User: Which surface of the target does this nanobody cover? The target is a DNA-directed RNA polymerase subunit alpha C-terminal domain-containing protein from Bradyrhizobium.

Target sequence: MSELEPTPELPDKTPTREIRLPTRIKNVLFAAGLKTVGEVRETSDEALLSFPDFGKASVAHLRETLGPGKKPA

Starting nanobody: QVQLVESGGALVQPGGSLRLSCAASGRTFSIKSMRWYRQAPGKEREWVAYINSSDGDTLYEDSVKGRFTISRDDARNTVYLQMNSLKPEDTAVYYCAALARDSSGINPYWGQGTQVTVSS

This is the structural model for those sequences.
């Protein structure tokens, strides 16, 4: 029980490796260099979809559990 | 914006070695990762190697593990792919890709590709 439940309320600084997510998703976040929840929220859907094995369902899962993607300021 | 330029592709004999370079230039806040992928004629693109910009952590696709090494030169925003013990199935166009933070968020950037041909 060392992993955090993914929620929209997690702080942006939360390390992605500490979050309970499916292994395939965590592997893509690692490959992408997205080390915090904040970075995942700032990453475009198109960027995530550019990885093999990461489709629309995986993007939807991230947005449903960590909150909607953010637009740039 | 970030531009990626690959170089180093060539014709090489089986068992040979080749070093690819991917130079990132342009205005960016930070590069989060860089990776190599390849696409052979008539096949889908496949991921080859990854390097994390902050930790230098690497990951390799199983078919190249032990033969290919990704590395980086942070001062030049350049990543390299050292390819040893090359095989005909390594023949492909090799593309560099990056995720980088820009003014609109973290977005993908792609190079134009460099051809590697392994043939007798």
């Amino acid at each position: 029980m060392s992993e955090l439940e993914p929620t929209p309320e997690l702080p942006d600084k939360t390390p992605t490796r500490e979050i309970r997510l499916p292994t395939r998703i965590k592997n893509v976040l690692f490959a992408a260099g997205l080390k915090t929840v904040g970075e995942v929220r700032e990453t475009s859907d198109e960027a995530l979809l550019s990885f093999p094995d990461f489709g629309k369902a995986s993007v939807a899962h991230l947005r449903e559990t960590l909150g909607p993607g953010k637009k740039p300021a | 914006q970030v531009q990626l330029v690959e170089s180093g592709g060539a014709l090489v004999q089986p068992g040979g070695s080749l070093r690819l370079s991917c130079a990132a230039s342009g205005r960016t806040f930070s590069i989060k990762s860089m990776r190599w992928y390849r696409q052979a004629p008539g096949k889908e693109r496949e991921w080859v190697a990854y390097i994390n910009s902050s930790d230098g952590d690497t990951l390799y696709e199983d078919s190249v593990k032990g033969r290919f090494t990704i590395s980086r030169d942070d001062a030049r925003n350049t990543v390299y792919l050292q390819m040893n013990s090359l095989k005909p199935e390594d023949t492909a166009v090799y593309y560099c890709a990056a995720l980088a933070r820009d003014s609109s968020g973290i977005n993908p950037y792609w190079g134009q590709g460099t051809q590697v041909t392994v043939s007798s």

Advisor: It covers a patch of helices and loops, where the target's nonpolar Phe30, Ala31, Ala32, Leu34 and Phe51 lie alongside charged Lys35, Glu39 and Glu42. All structures and outcomes here come from computation, with no affinity measured. Numbering runs sequentially along each chain, without an antibody scheme.

User: What does mutating binder Pro108 to Val do?

Advisor: Pro108, in CDR3, rests against target Ala47. The mutation is predicted to stabilize the complex, so Val108 enters the parent sequence, on which the next round builds. Valine keeps that contact and reaches target Glu46, while binder Tyr50 gains target Pro52 and binder Leu99 gains target Leu34. Releasing proline's backbone constraint may let the loop settle more closely.

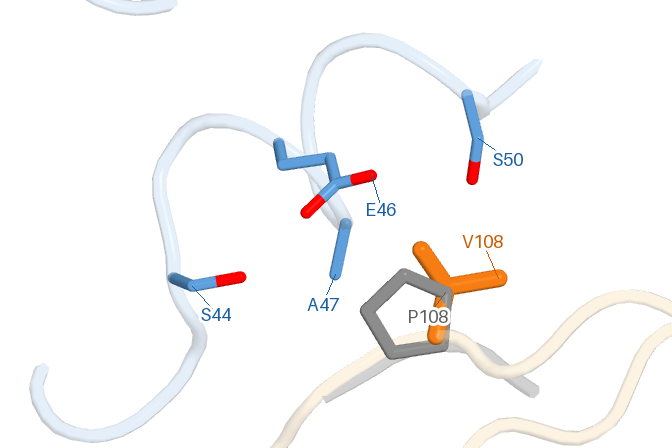
Binder Pro108 to Val, with the old side chain gray, the new one orange, and target Ser44, Glu46, Ala47 and Ser50 blue. The close-ups each come from a single predicted structure, whose polar contacts are dashed; the text counts only contacts that most of the models share.

User: What about binder Leu99 to Phe?

Advisor: This CDR3 leucine nestles among target Ala32, Leu34 and Phe51. Predicted affinity falls sharply, and leucine stays. The variant has no reliable modelled pose, so its contacts are unknown, but a rigid ring may be too bulky here.

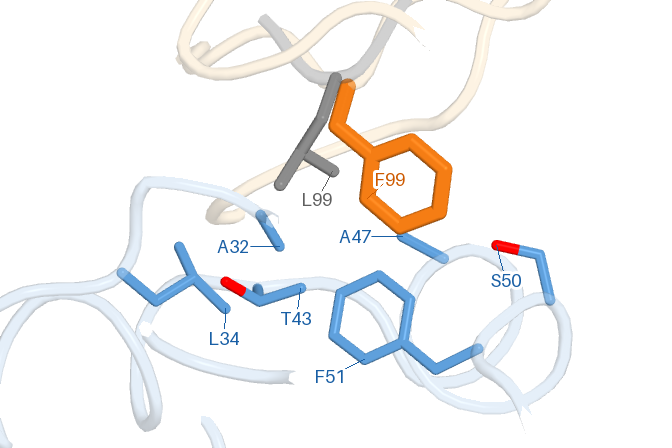
Binder Leu99 to Phe, overlaid on the parent's pose, with target Ala32, Leu34 and Phe51.

User: And binder Ser104 to Ile?

Advisor: Ser104, also in CDR3, only grazes target Lys71 and Pro72. Predicted affinity is essentially unchanged, so the parent sequence stands. Isoleucine leans on target Lys71, but contact near the end of the target chain probably adds little.

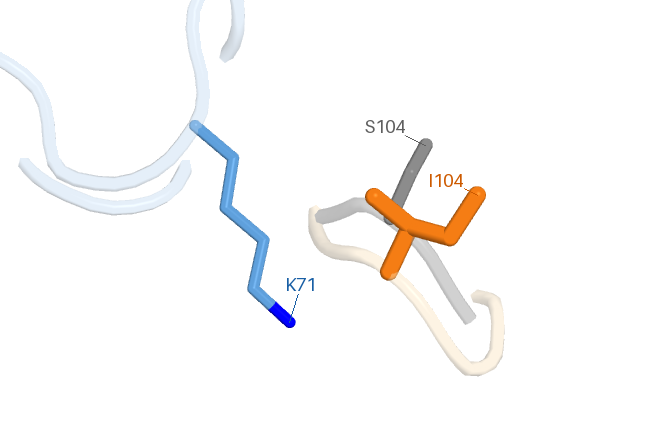
Binder Ser104 to Ile beside target Lys71.

User: How does binder Ser104 to Arg compare?

Advisor: It replaces the same serine at the fringe of target Lys71 and Pro72. The variant performs about like the parent in silico and is not kept. Arginine merely brushes those residues, although binder Arg101 gains a salt bridge to target Glu39. Position 104 seems too peripheral for either substitution to matter.

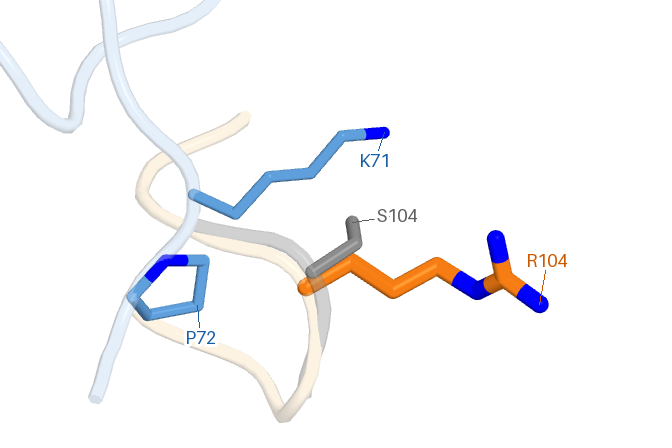
Binder Ser104 to Arg near target Lys71 and Pro72.

User: What happens with binder Lys32 to Thr?

Advisor: Lys32, in CDR1, lies against target Gly33 and forms a salt bridge with target Glu39. The mutation is expected to reduce affinity greatly, so lysine remains. No dependable pose emerges. A short, neutral threonine cannot replace the charge pair, which plausibly accounts for the loss.

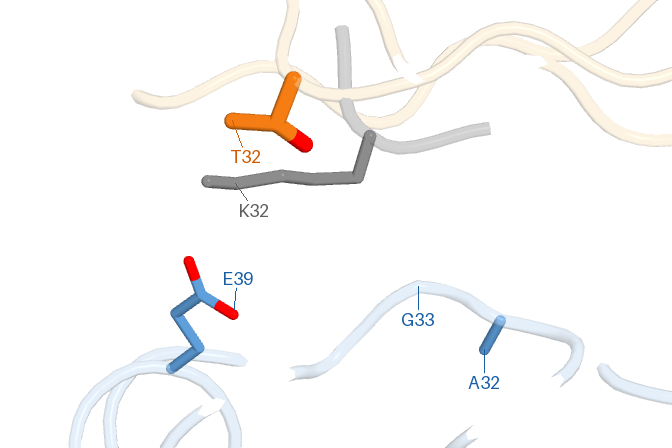
Binder Lys32 to Thr with target Ala32, Gly33 and Glu39.

User: What about binder Ser53 to Ala together with Asp55 to Glu?

Advisor: Both are in CDR2, where Ser53 has no consistent target contact and Asp55 skims target Phe30. The pair outperforms the parent in silico, and both are carried forward. Ala53 still lacks a steady partner, and Glu55 only brushes target Arg17 and Phe30. Nearby, binder Asn52 gains a backbone-to-backbone hydrogen bond with target Ala31, while binder Ser54 loses its bond to target Lys35. A shift of the loop may explain the gain, but neither mutation can be credited alone.

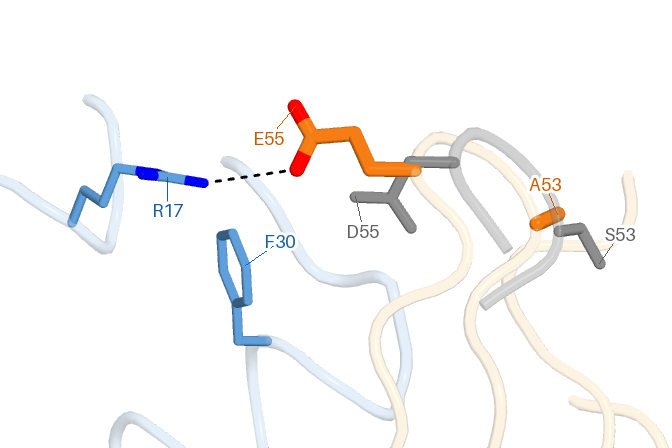
Binder Ser53 to Ala and Asp55 to Glu, with target Arg17 and Phe30.

User: How does a round with binder Asn52 to Tyr and Arg101 to Asn go?

Advisor: Asn52 in CDR2 hydrogen-bonds to the backbone of target Phe30 and Ala31 and sits against the latter. Arg101 in CDR3 forms salt bridges with target Glu39 and Glu42. Together the mutations are predicted to destabilize the complex severely, and both are dropped. The variant cannot be placed with confidence. Crowding at 52, lost charge at 101, or both could be responsible.

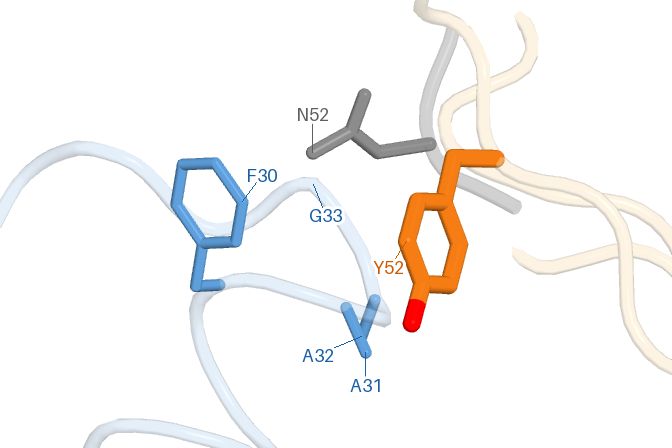
Binder Asn52 to Tyr with target Phe30, Ala31, Ala32 and Gly33.

User: And binder Asn52 to Arg by itself?

Advisor: Asn52 again starts out bonded to the backbone of target Phe30 and Ala31. Predicted affinity falls, so asparagine stays. Arginine keeps the Phe30 bond and touches target Phe30, Ala31 and Gly33, but the backbone bond to Ala31 disappears, as does binder Leu59's contact with that residue. Binder Ser104 and Val108 pick up target Pro72 and Glu46, respectively. Close backbone pairing apparently matters more than this added contact.

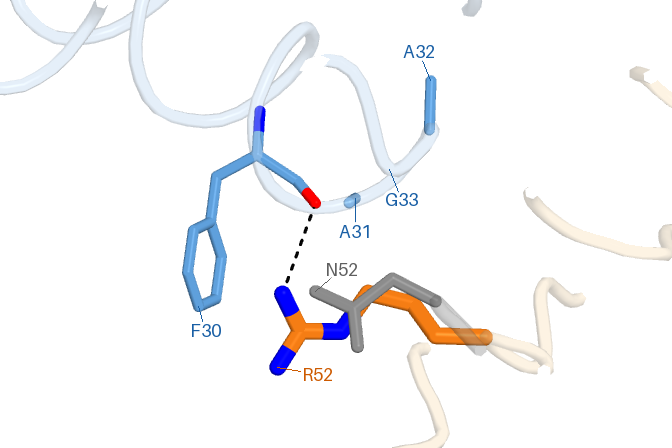
Binder Asn52 to Arg beside target Phe30 through Gly33.

User: What does binder Ile51 to Phe do?

Advisor: Ile51, in CDR2, makes only glancing contact with target Ala31. The variant underperforms in silico and is set aside. The new ring hardly reaches that alanine either. Binder Glu55 gains contact with target Phe30, but binder Asn52 loses its backbone bond to target Ala31, suggesting that the larger neighbour distorts the loop.

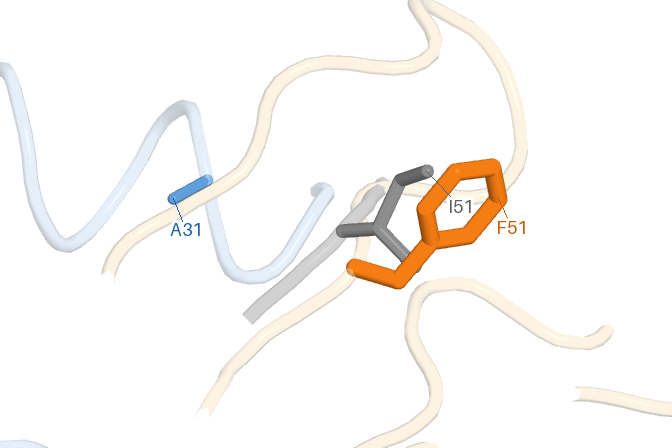
Binder Ile51 to Phe near target Ala31.

User: How about binder Leu99 to Tyr?

Advisor: Leucine occupies the nonpolar spot between target Ala32, Leu34 and Phe51. Tyrosine is expected to reduce affinity by a wide margin and is not adopted. There is no trustworthy pose to inspect, though ring bulk is again a likely cause.

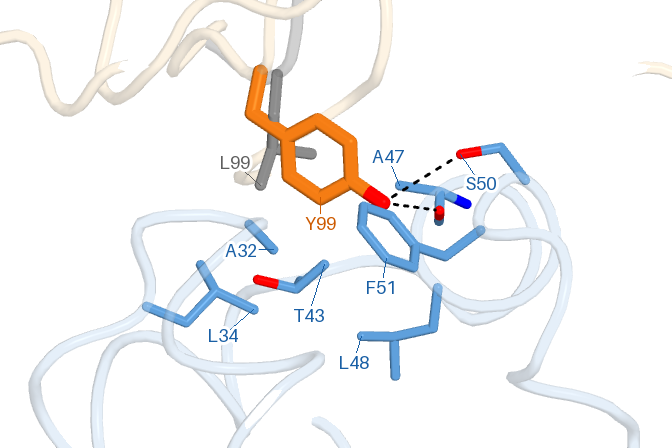
Binder Leu99 to Tyr among target Ala32, Leu34, Leu48 and Phe51.

User: And binder Leu99 to Trp?

Advisor: The same contacts with target Ala32, Leu34 and Phe51 are at stake. Predicted affinity falls steeply, leaving the parent sequence as it is. Tryptophan retains them, adds target Thr43, Ala47 and Leu48, and hydrogen-bonds to target Ser50. However, binder Tyr50 loses its hold on target Ala32, Pro52 and the Ser50 backbone. The large ring probably wedges the neighbouring surfaces apart.

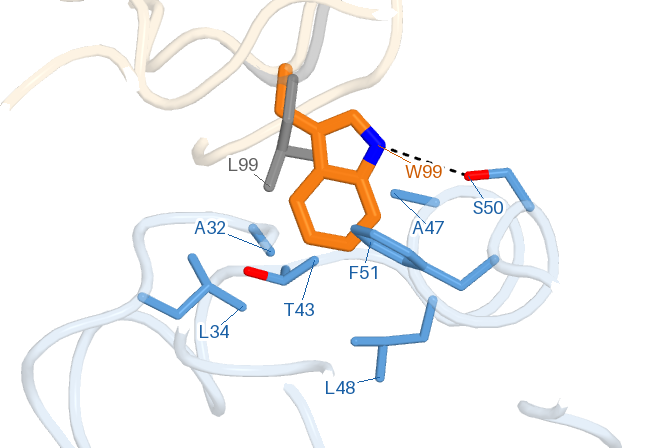
Binder Leu99 to Trp with target Ala32, Leu34, Thr43, Ala47, Leu48, Ser50 and Phe51.

User: What comes of binder Asn52 to Trp plus Arg101 to His?

Advisor: Asn52 pairs with the backbone of target Phe30 and Ala31, and Arg101 with target Glu39 and Glu42. This combination underperforms badly in silico and is discarded. Trp52 touches target Phe30 without the hydrogen bonds, and His101 offers a hydrogen bond to target Glu42 in place of the salt bridges. Binder Ser33 loses packing against target Ala32, and binder Tyr50 lets go of target Ser50 and Pro52. Either mutation could drive this disruption.

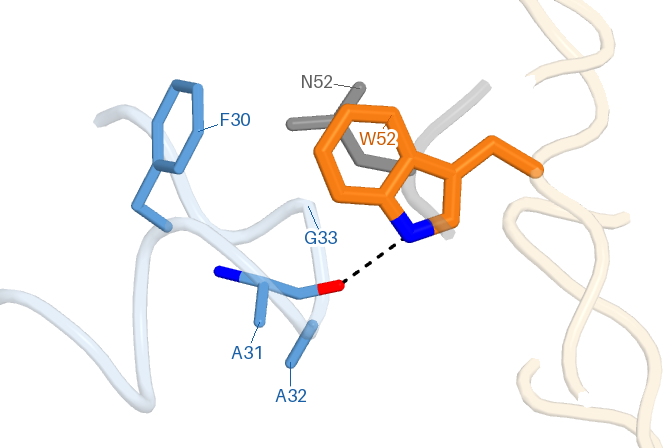
Binder Asn52 to Trp alongside target Phe30 through Gly33.

User: What about binder Leu99 to Phe with Val108 to Asn?

Advisor: Leu99 contacts target Ala32, Leu34 and Phe51, while Val108 rests on target Ala47. The pair is predicted to destabilize the complex strongly, and neither is kept. No convincing pose results. Phe99 already does comparable predicted damage alone, so this round says little about Asn108.

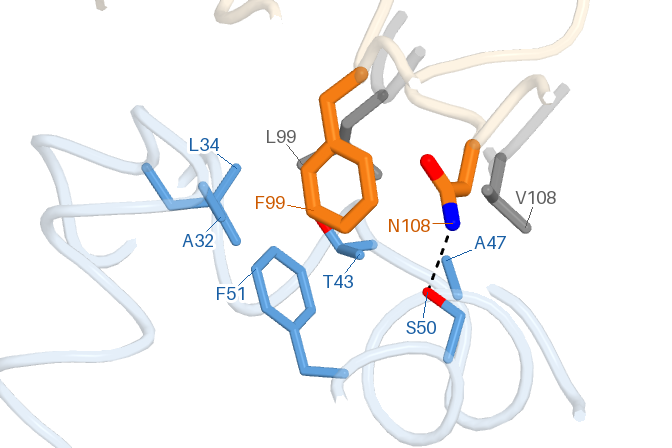
Binder Leu99 to Phe and Val108 to Asn, with target Ala32, Leu34, Ala47 and Phe51.

User: How do binder Lys32 to Val and Asp57 to Tyr fare?

Advisor: Lys32 touches target Gly33 and pairs with target Glu39, and Asp57 in CDR2 lies against target Phe30. Predicted affinity falls, so the parent sequence holds. Val32 still meets Gly33 but has no salt bridge, while Tyr57 covers target Phe30 and Ala31. Binder Ser54 bonds to target Lys35, and binder Glu55 and Val108 gain target Phe30 and Glu46, respectively. The missing charge pair may outweigh these additions, though the two effects cannot be separated.

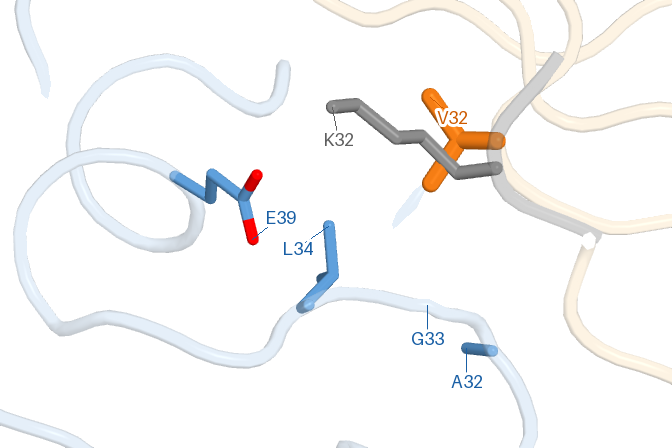
Binder Lys32 to Val with target Ala32, Gly33, Leu34 and Glu39.

User: What happens with binder Ser33 to Val?

Advisor: This CDR1 serine sits against target Ala32 and hydrogen-bonds to its backbone. The mutation is expected to reduce affinity drastically, and serine stays. Valine only skims target Ala32 and Gly33. Binder Lys32 also loses target Gly33, and binder Tyr50 loses target Ala32 and Ser50. A branched side chain without a hydroxyl probably cannot sit as close.

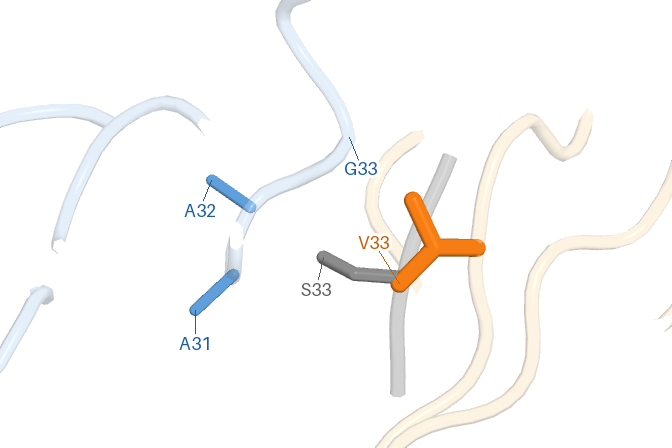
Binder Ser33 to Val beside target Ala31, Ala32 and Gly33.

User: And binder Asp57 to Ala?

Advisor: Asp57 is an acidic residue lying against target Phe30. Alanine is expected to enhance affinity and joins the parent sequence. It preserves that contact, while binder Glu55 settles onto the same phenylalanine and binder Ser54 regains its hydrogen bond to target Lys35. Removing a charge beside a nonpolar ring may make the patch easier to bury. Both added contacts also appear with Tyr57, where losing Lys32 could mask a benefit.

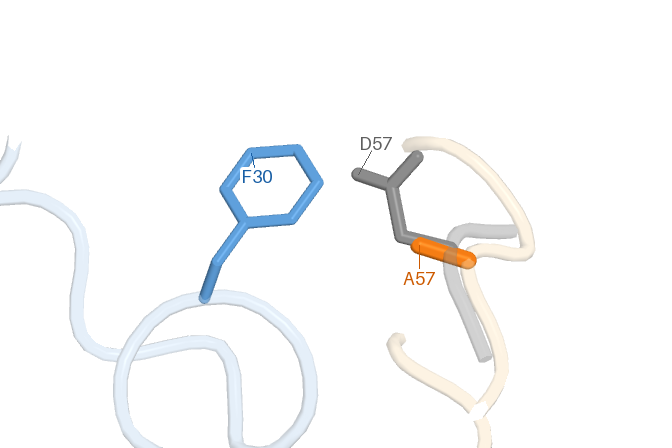
Binder Asp57 to Ala next to target Phe30.

User: Which design comes out best overall?

Advisor: The nanobody carrying Pro108 to Val, Ser53 to Ala, Asp55 to Glu and Asp57 to Ala. It far outperforms the starting design in silico, and its interface is predicted with confidence.

Final sequence: QVQLVESGGALVQPGGSLRLSCAASGRTFSIKSMRWYRQAPGKEREWVAYINASEGATLYEDSVKGRFTISRDDARNTVYLQMNSLKPEDTAVYYCAALARDSSGINVYWGQGTQVTVSS

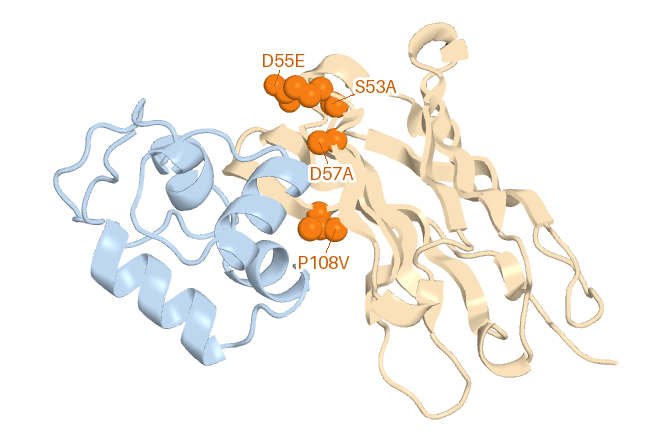
The whole final complex, with the target pale blue, the binder pale orange, and side chains that differ from the start as orange spheres.

User: What does this target want from a binder?

Advisor: The predictions favor a close fit along the backbone of target Phe30 to Ala32, supplied by the binder's small, polar Ser33 and Asn52. They favor leucine at binder position 99, against target Ala32, Leu34 and Phe51, and positive charge facing the acidic patch. In the final model, binder Lys32 pairs with target Glu39 and binder Arg101 with target Glu42, although Arg101 is never mutated alone. Binder Tyr50 and Ile106 also provide broad packing and hydrogen bonds to the target backbone, but remain untested.

At the edges, the predictions prefer binder Val108 by target Ala47, a small neutral residue at 57 by target Phe30, and binder Ala53 with Glu55 as a pair. Binder position 104 tolerates both replacements tried. The changes to avoid in the binder are aromatic rings at 99, phenylalanine at 51, bulky residues at 52, valine at 33 and loss of the charge at 32. On this surface, a larger side chain can add contacts and still lower predicted affinity when existing hydrogen bonds give way.